Fitting an antibody to an M15 family metallopeptidase

The site on this M15 family metallopeptidase from Mycolicibacterium celeriflavum mixes acidic side chains with aromatic and aliphatic ones. A binder must cover greasy surface without burying charges it cannot pair. All structures and binding changes here come from computer modelling, not measurement.

Target: MHEDLVPEVIDIFDQLRQVRYPIEKMRTPDHYPRADDELSMRDNNTSAFNCRDIPGTGNWSLHAYGRAIDINPLLNPYIDSIGAFQPANAAPYLDRNRVDPGVLHDGDPAVRIFIDRGWHWGGDWQTPKDYQHFERRNQ

Starting antibody Fv: VH: EVQLQESGPGLVKPSQSLSLTCTVTGYSDSSLVQLNWLRQLPGNKLEWMGYIGYKGLLFYNPSLKRRISITRDTSKNQFFLQLNSVTTEDTATYYCARNRDPRHYAMAYWGQGTSVTVSS VL: DIQMTQTTSSLSASLGDRVTISCRASQDIKNKLNWYQQKPDGTVKLLIYYASKLDSGVPSRFSGSGSGTDYSLTISNLDQDDIATYFCQQVLKAPLTFGGGTKLEIK

Folding the sequences together gives this model.
Amino acid sequence: MHEDLVPEVIDIFDQLRQVRYPIEKMRTPDHYPRADDELSMRDNNTSAFNCRDIPGTGNWSLHAYGRAIDINPLLNPYIDSIGAFQPANAAPYLDRNRVDPGVLHDGDPAVRIFIDRGWHWGGDWQTPKDYQHFERRNQ
Amino acid sequence: EVQLQESGPGLVKPSQSLSLTCTVTGYSDSSLVQLNWLRQLPGNKLEWMGYIGYKGLLFYNPSLKRRISITRDTSKNQFFLQLNSVTTEDTATYYCARNRDPRHYAMAYWGQGTSVTVSS
Amino acid sequence: DIQMTQTTSSLSASLGDRVTISCRASQDIKNKLNWYQQKPDGTVKLLIYYASKLDSGVPSRFSGSGSGTDYSLTISNLDQDDIATYFCQQVLKAPLTFGGGTKLEIK
């Protein structure tokens, strides 16, 4: 986690608790073999990234994807436009009309907690959709 | 500008594994993009082989899924293709390519291509 | 798999001409179609995405049209630099399949 964001992230998770948004687990990457993102997502593990975790694509993503939180990634999958989705066991959660605890929808209190603090939700993208993903842009 | 460069052996013996590297340099306008491997077989036949994407998502062409492996080293901005148990039918020019915009699956950046011959 | 067909494998035209290259899909691909240019040296460039949208830096003499299963690339005011092979590609669903290509030559 970017060190300047630790107090804000703590506040966000406290607010999520106050609205009773269910987070199944938050384990460090070391819990999973080789810190495998897929295994973490299959396990519905909520995680956070700092600027150092931006993929080594060079310099672009520091501005657009430097700080991110992934919430209940099994329940809130990544879905691209050509039929790929992640994690691999998320097929039941591709139906975004279902109303289950932890499944995020536009306008939900949990989503608003992030939006109100200047974060952007991947569920608002037209494509791909990344329903687990919240990111802070523009510093 | 984003640049992609394929590298690897140009000659591979049948039944062995083909291994290629795609090195990406330059400014990228999105970390949400997919890195694709493609090949051009004899007769201008372009074939999408698969990709590795955002957060490590792998998606392979079903025709190759038992033989193909795509991996990456994010610290070096490198992507790797491995194709196992090759035959002479795997002789092709191999490309890596990526999209500019995650909203449209359009491969805006291509490597120069590397020729691989599978022959005894 | 979605089949992409370019029935014309080779096309010959004169400088300044207007040419049209056709691409047919085996099912409705909802305008999720790209056009690529492959130069004789093997370099590939994206021209058109989403059936009709020009990629950044592509000259306006290139245009794309069509819908459903039938798509076209039009090159107006043909230029020496347009000698290439042109491929369509569907991106509705994987595997992302290409047409067989149309080679454009100048008379």

Numbering runs sequentially along each chain. Binder residues are marked heavy or light, and all others belong to the target. Each variant is built on and compared with the working design, the best so far.

1. How does heavy P102V rate as a change to binding? Result: Highly beneficial, by prediction, and it becomes the working design. In CDR-H3, proline only grazes target P128, whereas valine packs against it. That closer nonpolar fit may help, though the pose also shifts: heavy K55 trades its D130 salt bridge for contact with D37, heavy F59 leaves G83, and heavy R103 loosens from T127.

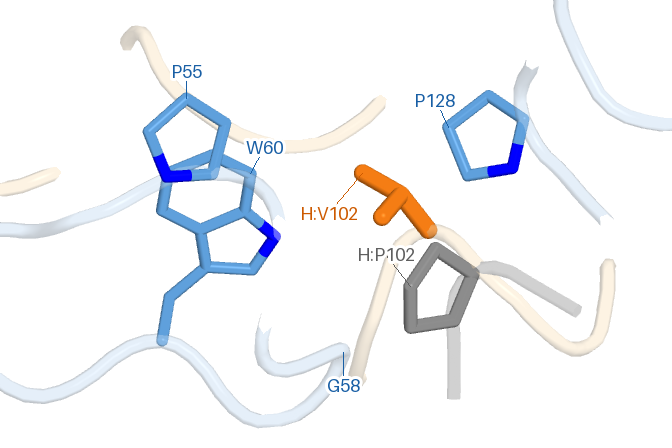
Heavy P102V near target P55, G58, W60 and P128, with the old side chain gray, the new one orange and target residues blue. Throughout, dashed lines are the polar contacts of just the one model drawn; the description keeps to bonds found in a majority of the models.

2. Does heavy V33Y/F59Y/Y105F with light L96I weaken or strengthen the grip? Result: It is predicted to weaken it greatly. Heavy 33, in CDR-H1, leaves W60 for P55 and G56, hydrogen bonding to the G56 backbone. The other three keep their packing around I82, and the shifted pose restores the salt bridge from heavy K55 to D130. These contacts do not explain the loss.

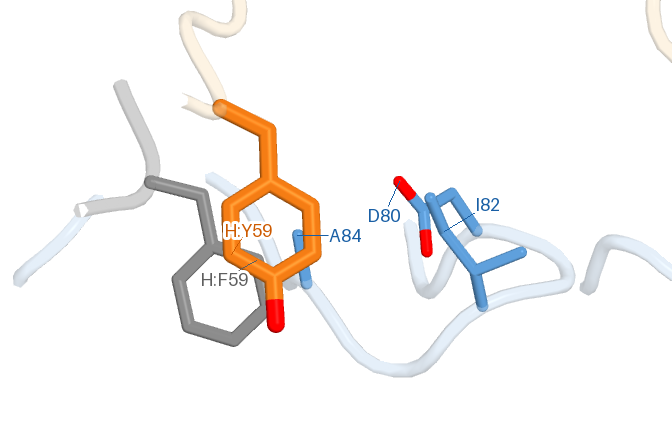
Heavy F59Y beside target D80, I82 and A84.

3. Could heavy F59R/V102P with light V91T/K93R boost affinity? Result: No, predicted binding falls sharply, and no reliable pose emerges. Heavy 59, in CDR-H2, puts a charge where a ring covered I82 and A84, and heavy 102 reverts to proline. Either could hurt, as could the CDR-L3 mutations at the edge of I82.

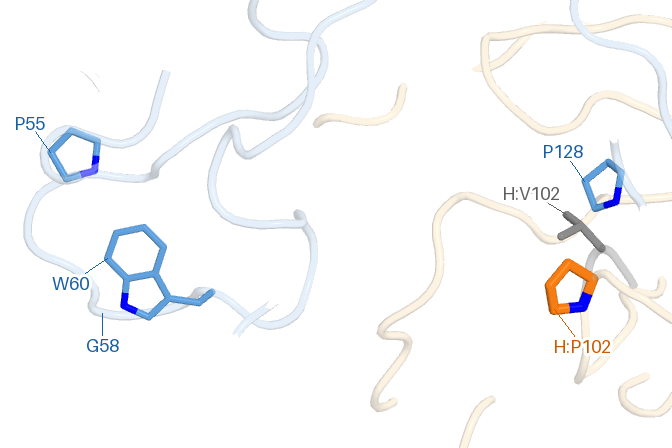
Heavy V102P near target P55, G58, W60 and P128.

4. How does heavy Y105Q rate? Result: Harmful, the model suggests. This CDR-H3 tyrosine rests on I82, while glutamine instead hydrogen bonds to S81 in a shifted pose. The new bond, even with added contacts elsewhere, apparently cannot replace the ring's packing.

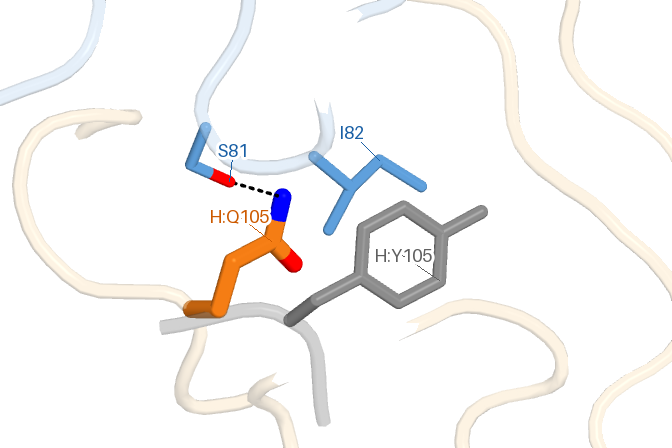
Heavy Y105Q beside target S81 and I82.

5. Does heavy S31F loosen or tighten the grip? Result: Neither, the predicted grip is essentially unchanged, and serine stays. Neither residue makes lasting target contact from this CDR-H1 position, so the ring seems to have nothing to cover.

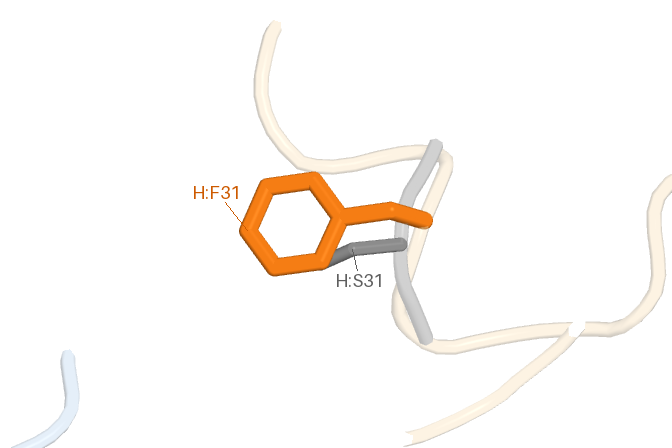
Heavy S31F, with no target residue close enough to draw.

6. Could heavy Y105A improve binding? Result: No, a large loss is predicted. Alanine removes the ring that lay on I82, and the model finds no convincing pose. A methyl group is probably too short to substitute.

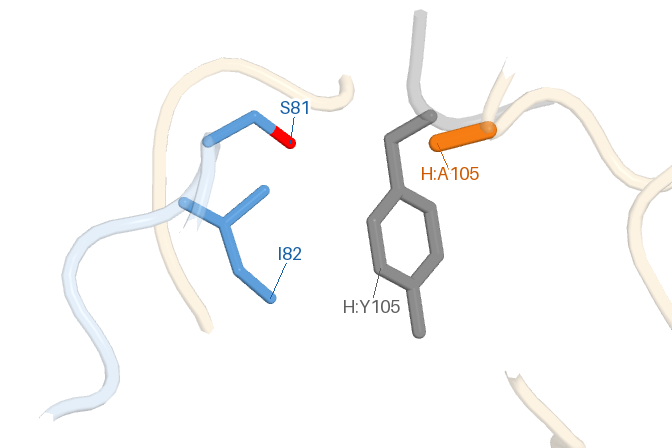
Heavy Y105A laid onto the earlier design's pose, beside target S81 and I82.

7. How does heavy V102F rate as a modification? Result: Harmful, by prediction. Phenylalanine keeps the P128 contact and adds P55, while heavy L57 gains D80. The contacts leave the decline unexplained, though the ring may fit awkwardly among its present neighbours.

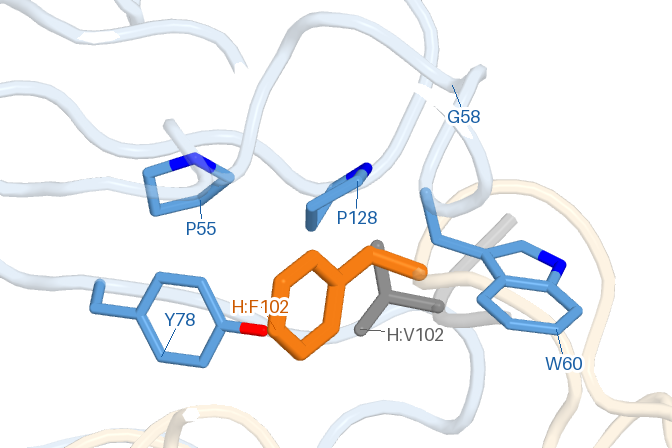
Heavy V102F among target P55, G58, W60, Y78 and P128.

8. Does light A94L weaken or strengthen the hold? Result: The modelled hold is much weaker, with no dependable pose. This CDR-L3 alanine just brushes I82, and in the starting design their backbones share a hydrogen bond. So close an approach may leave no room for leucine.

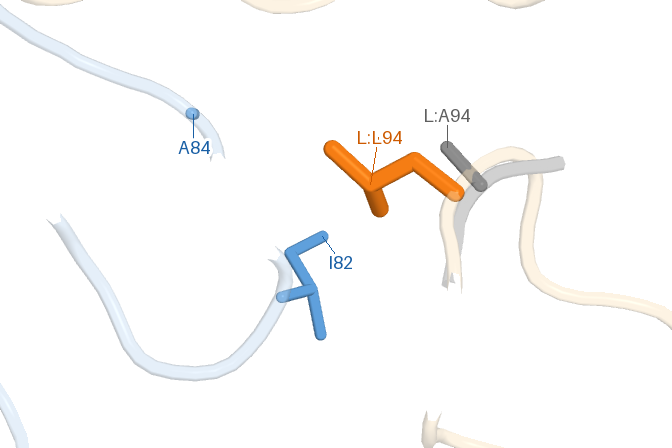
Light A94L laid onto the earlier design's pose, beside target I82 and A84.

9. Could heavy Y105L raise affinity? Result: No, predicted binding drops steeply and the pose becomes uncertain. Leucine might seem a natural partner for I82, yet it fares worse than glutamine. Tyrosine's shape or polar tip probably matters beyond simple greasiness.

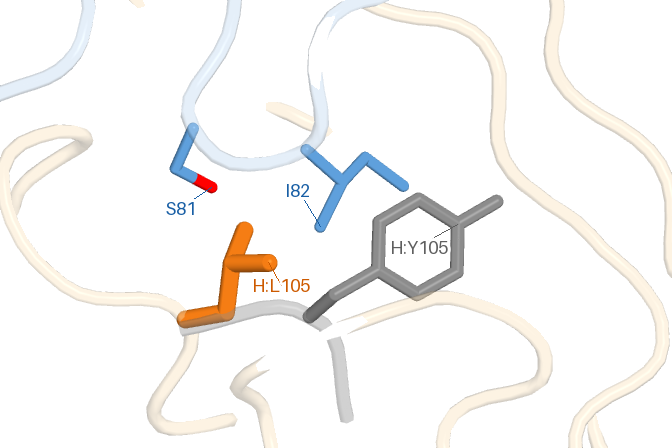
Heavy Y105L beside target S81 and I82.

10. How does heavy D101N rate? Result: Neutral, most likely, in the model, so aspartate stays. The CDR-H3 acid packs against G58, while the amide only skims G58 and W60. The charge appears to matter little here.

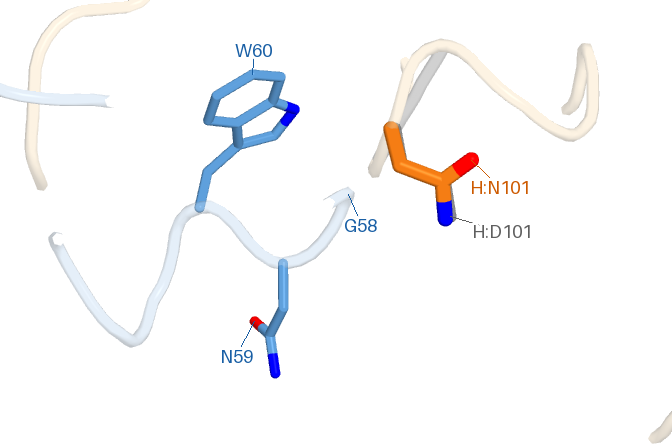
Heavy D101N near target G58, N59 and W60.

11. Does heavy S30T/F59V/V102P with light L92Y weaken or strengthen the grip? Result: Neither, the prediction stays about level, and the working design stands. Heavy V59 gives up most of the ring's packing, light Y92 loses touch with the target, and heavy T30 grazes T57. In the shifted pose, heavy P102 packs on P128 and hydrogen bonds through its backbone to S81, while heavy K55 regains D130 and Q132. Gains may offset losses.

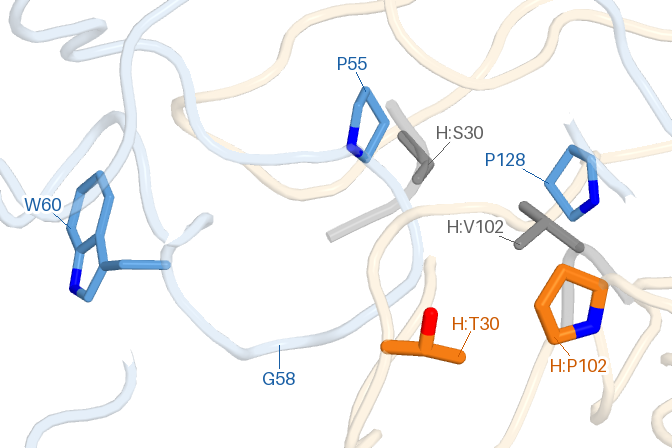
Heavy V102P and S30T, with target P55, G58, W60 and P128.

12. Could heavy V33P/V102F/R103F with light A94G boost binding? Result: Yes, a large gain is predicted, and this becomes the working design. Heavy P33 leaves W60, while heavy F102 spreads across P55, W60, Y78, W125 and P128. Heavy F103 covers P55, G56, W125 and P128, where arginine made only glancing contacts. Light G94 forms a backbone hydrogen bond with I82, heavy W48 joins the packing there, and heavy K55 recovers D130 and Q132. Aromatic rings plausibly suit this proline and tryptophan surface, but heavy V102F alone was harmful, so context matters and no single mutation earns the credit.

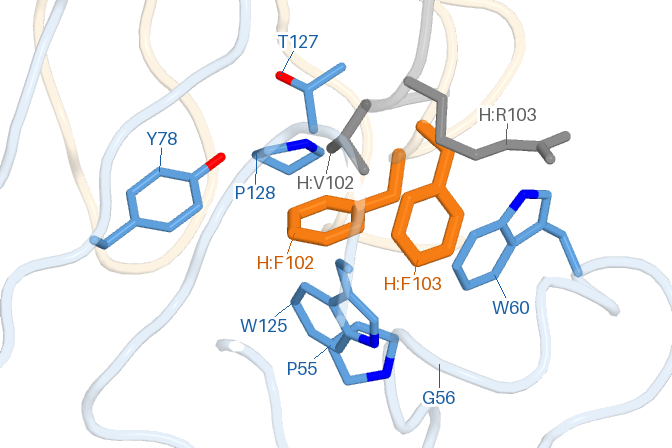
Heavy V102F and R103F among target P55, G56, W60, Y78, W125, T127 and P128.

13. How does heavy D29Q/K55S/F59S with light L96Y rate? Result: Very harmful, by prediction, with no trustworthy pose. Serine cannot reproduce the salt bridges from heavy K55, in CDR-H2, to D70 and D130. That is a likely cause, but heavy 59 also loses its ring and light 96 grows bulkier, both beside I82. Heavy D29 had only brushed H63.

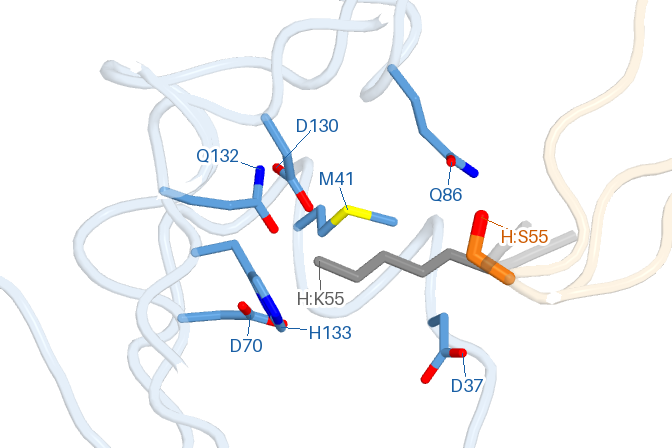
Heavy K55S laid onto the earlier design's pose, near target D37, M41, D70, Q86, D130, Q132 and H133.

14. Does heavy G56H/L57F/F102I/Y105S loosen or tighten the grip? Result: It is expected to loosen it greatly. As the pose shifts, heavy 57 keeps Y78 and Q86 but loses D80, A84 and F85. Heavy I102 retains only W125, heavy S105 swaps I82 packing for a hydrogen bond to S81, and heavy H56 merely grazes D37. Packing lost in several places probably adds up.

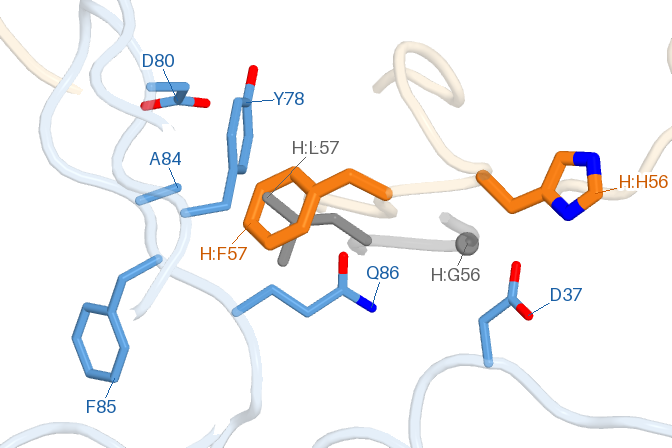
Heavy L57F and G56H near target D37, Y78, D80, A84, F85 and Q86.

15. Could heavy L32F/L57I/F59S with light L96G improve affinity? Result: No, computed binding falls sharply and no pose is credible. Heavy F59 and light L96 both covered I82, and their replacements are tiny. The other mutations reshape leucines that fitted against D53, P55 and W60 (heavy 32) and the strands around A84 (heavy 57). Their separate effects are unknown.

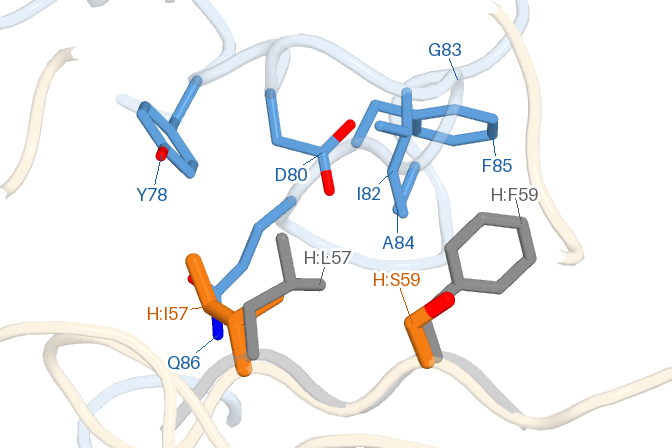
Heavy L57I and F59S laid onto the earlier design's pose, near target Y78, D80, I82, G83, A84, F85 and Q86.

16. How does light K32E rate? Result: Very harmful, according to the model. Lysine and glutamate alike only skim T127 from CDR-L1, so direct contacts offer no explanation. Reversing a charge near an acidic site may introduce longer-range repulsion.

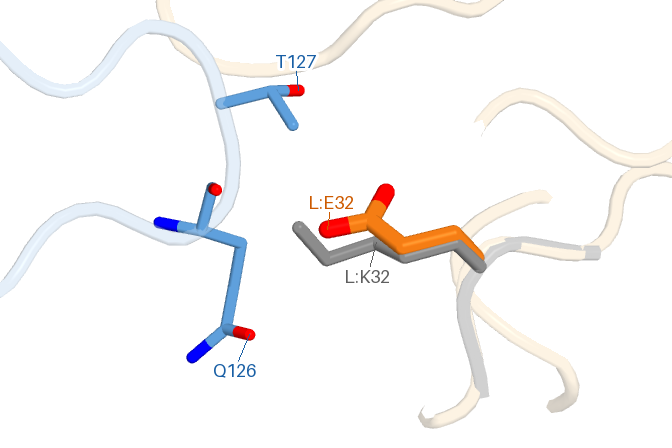
Light K32E near target Q126 and T127, with the old binder laid onto the new pose.

The best design is variant 12, carrying heavy V33P/P102F/R103F and light A94G relative to the start. It has a confidently modelled interface and far better predicted binding.

Final design: VH: EVQLQESGPGLVKPSQSLSLTCTVTGYSDSSLPQLNWLRQLPGNKLEWMGYIGYKGLLFYNPSLKRRISITRDTSKNQFFLQLNSVTTEDTATYYCARNRDFFHYAMAYWGQGTSVTVSS VL: DIQMTQTTSSLSASLGDRVTISCRASQDIKNKLNWYQQKPDGTVKLLIYYASKLDSGVPSRFSGSGSGTDYSLTISNLDQDDIATYFCQQVLKGPLTFGGGTKLEIK

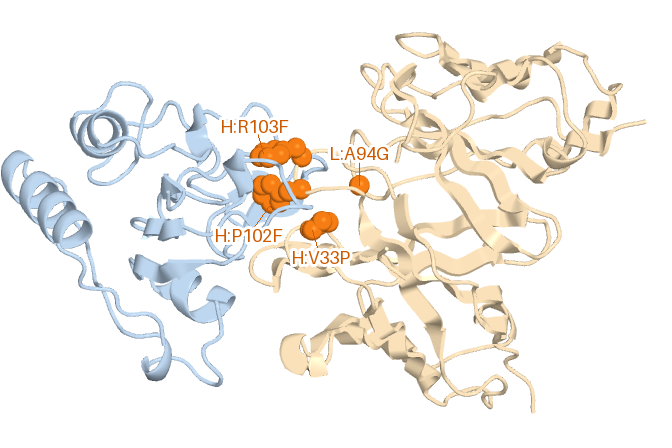
The final complex, with the target pale blue, the binder pale orange and side chains that differ from the start as orange spheres.

What does this target want from a binder? The predictions favor phenylalanines at heavy 102 and 103 over the surface around P55, W125 and P128, accompanied by heavy P33 and light G94. Around I82 they favor tyrosine at heavy 105, a small residue at light 94, and nonpolar cover from heavy W48, heavy F59 and light L96.

The best model also pairs heavy K55 with D70 and D130, has heavy Y51 and heavy Y54 hydrogen bonding to D80 and D130 respectively, and packs leucines at heavy 32 and 57, although none of these was tested alone. The predictions argue against nonaromatic replacements at heavy 105, bulk at light 94, an acid at light 32, and adding the heavy 102 ring on its own.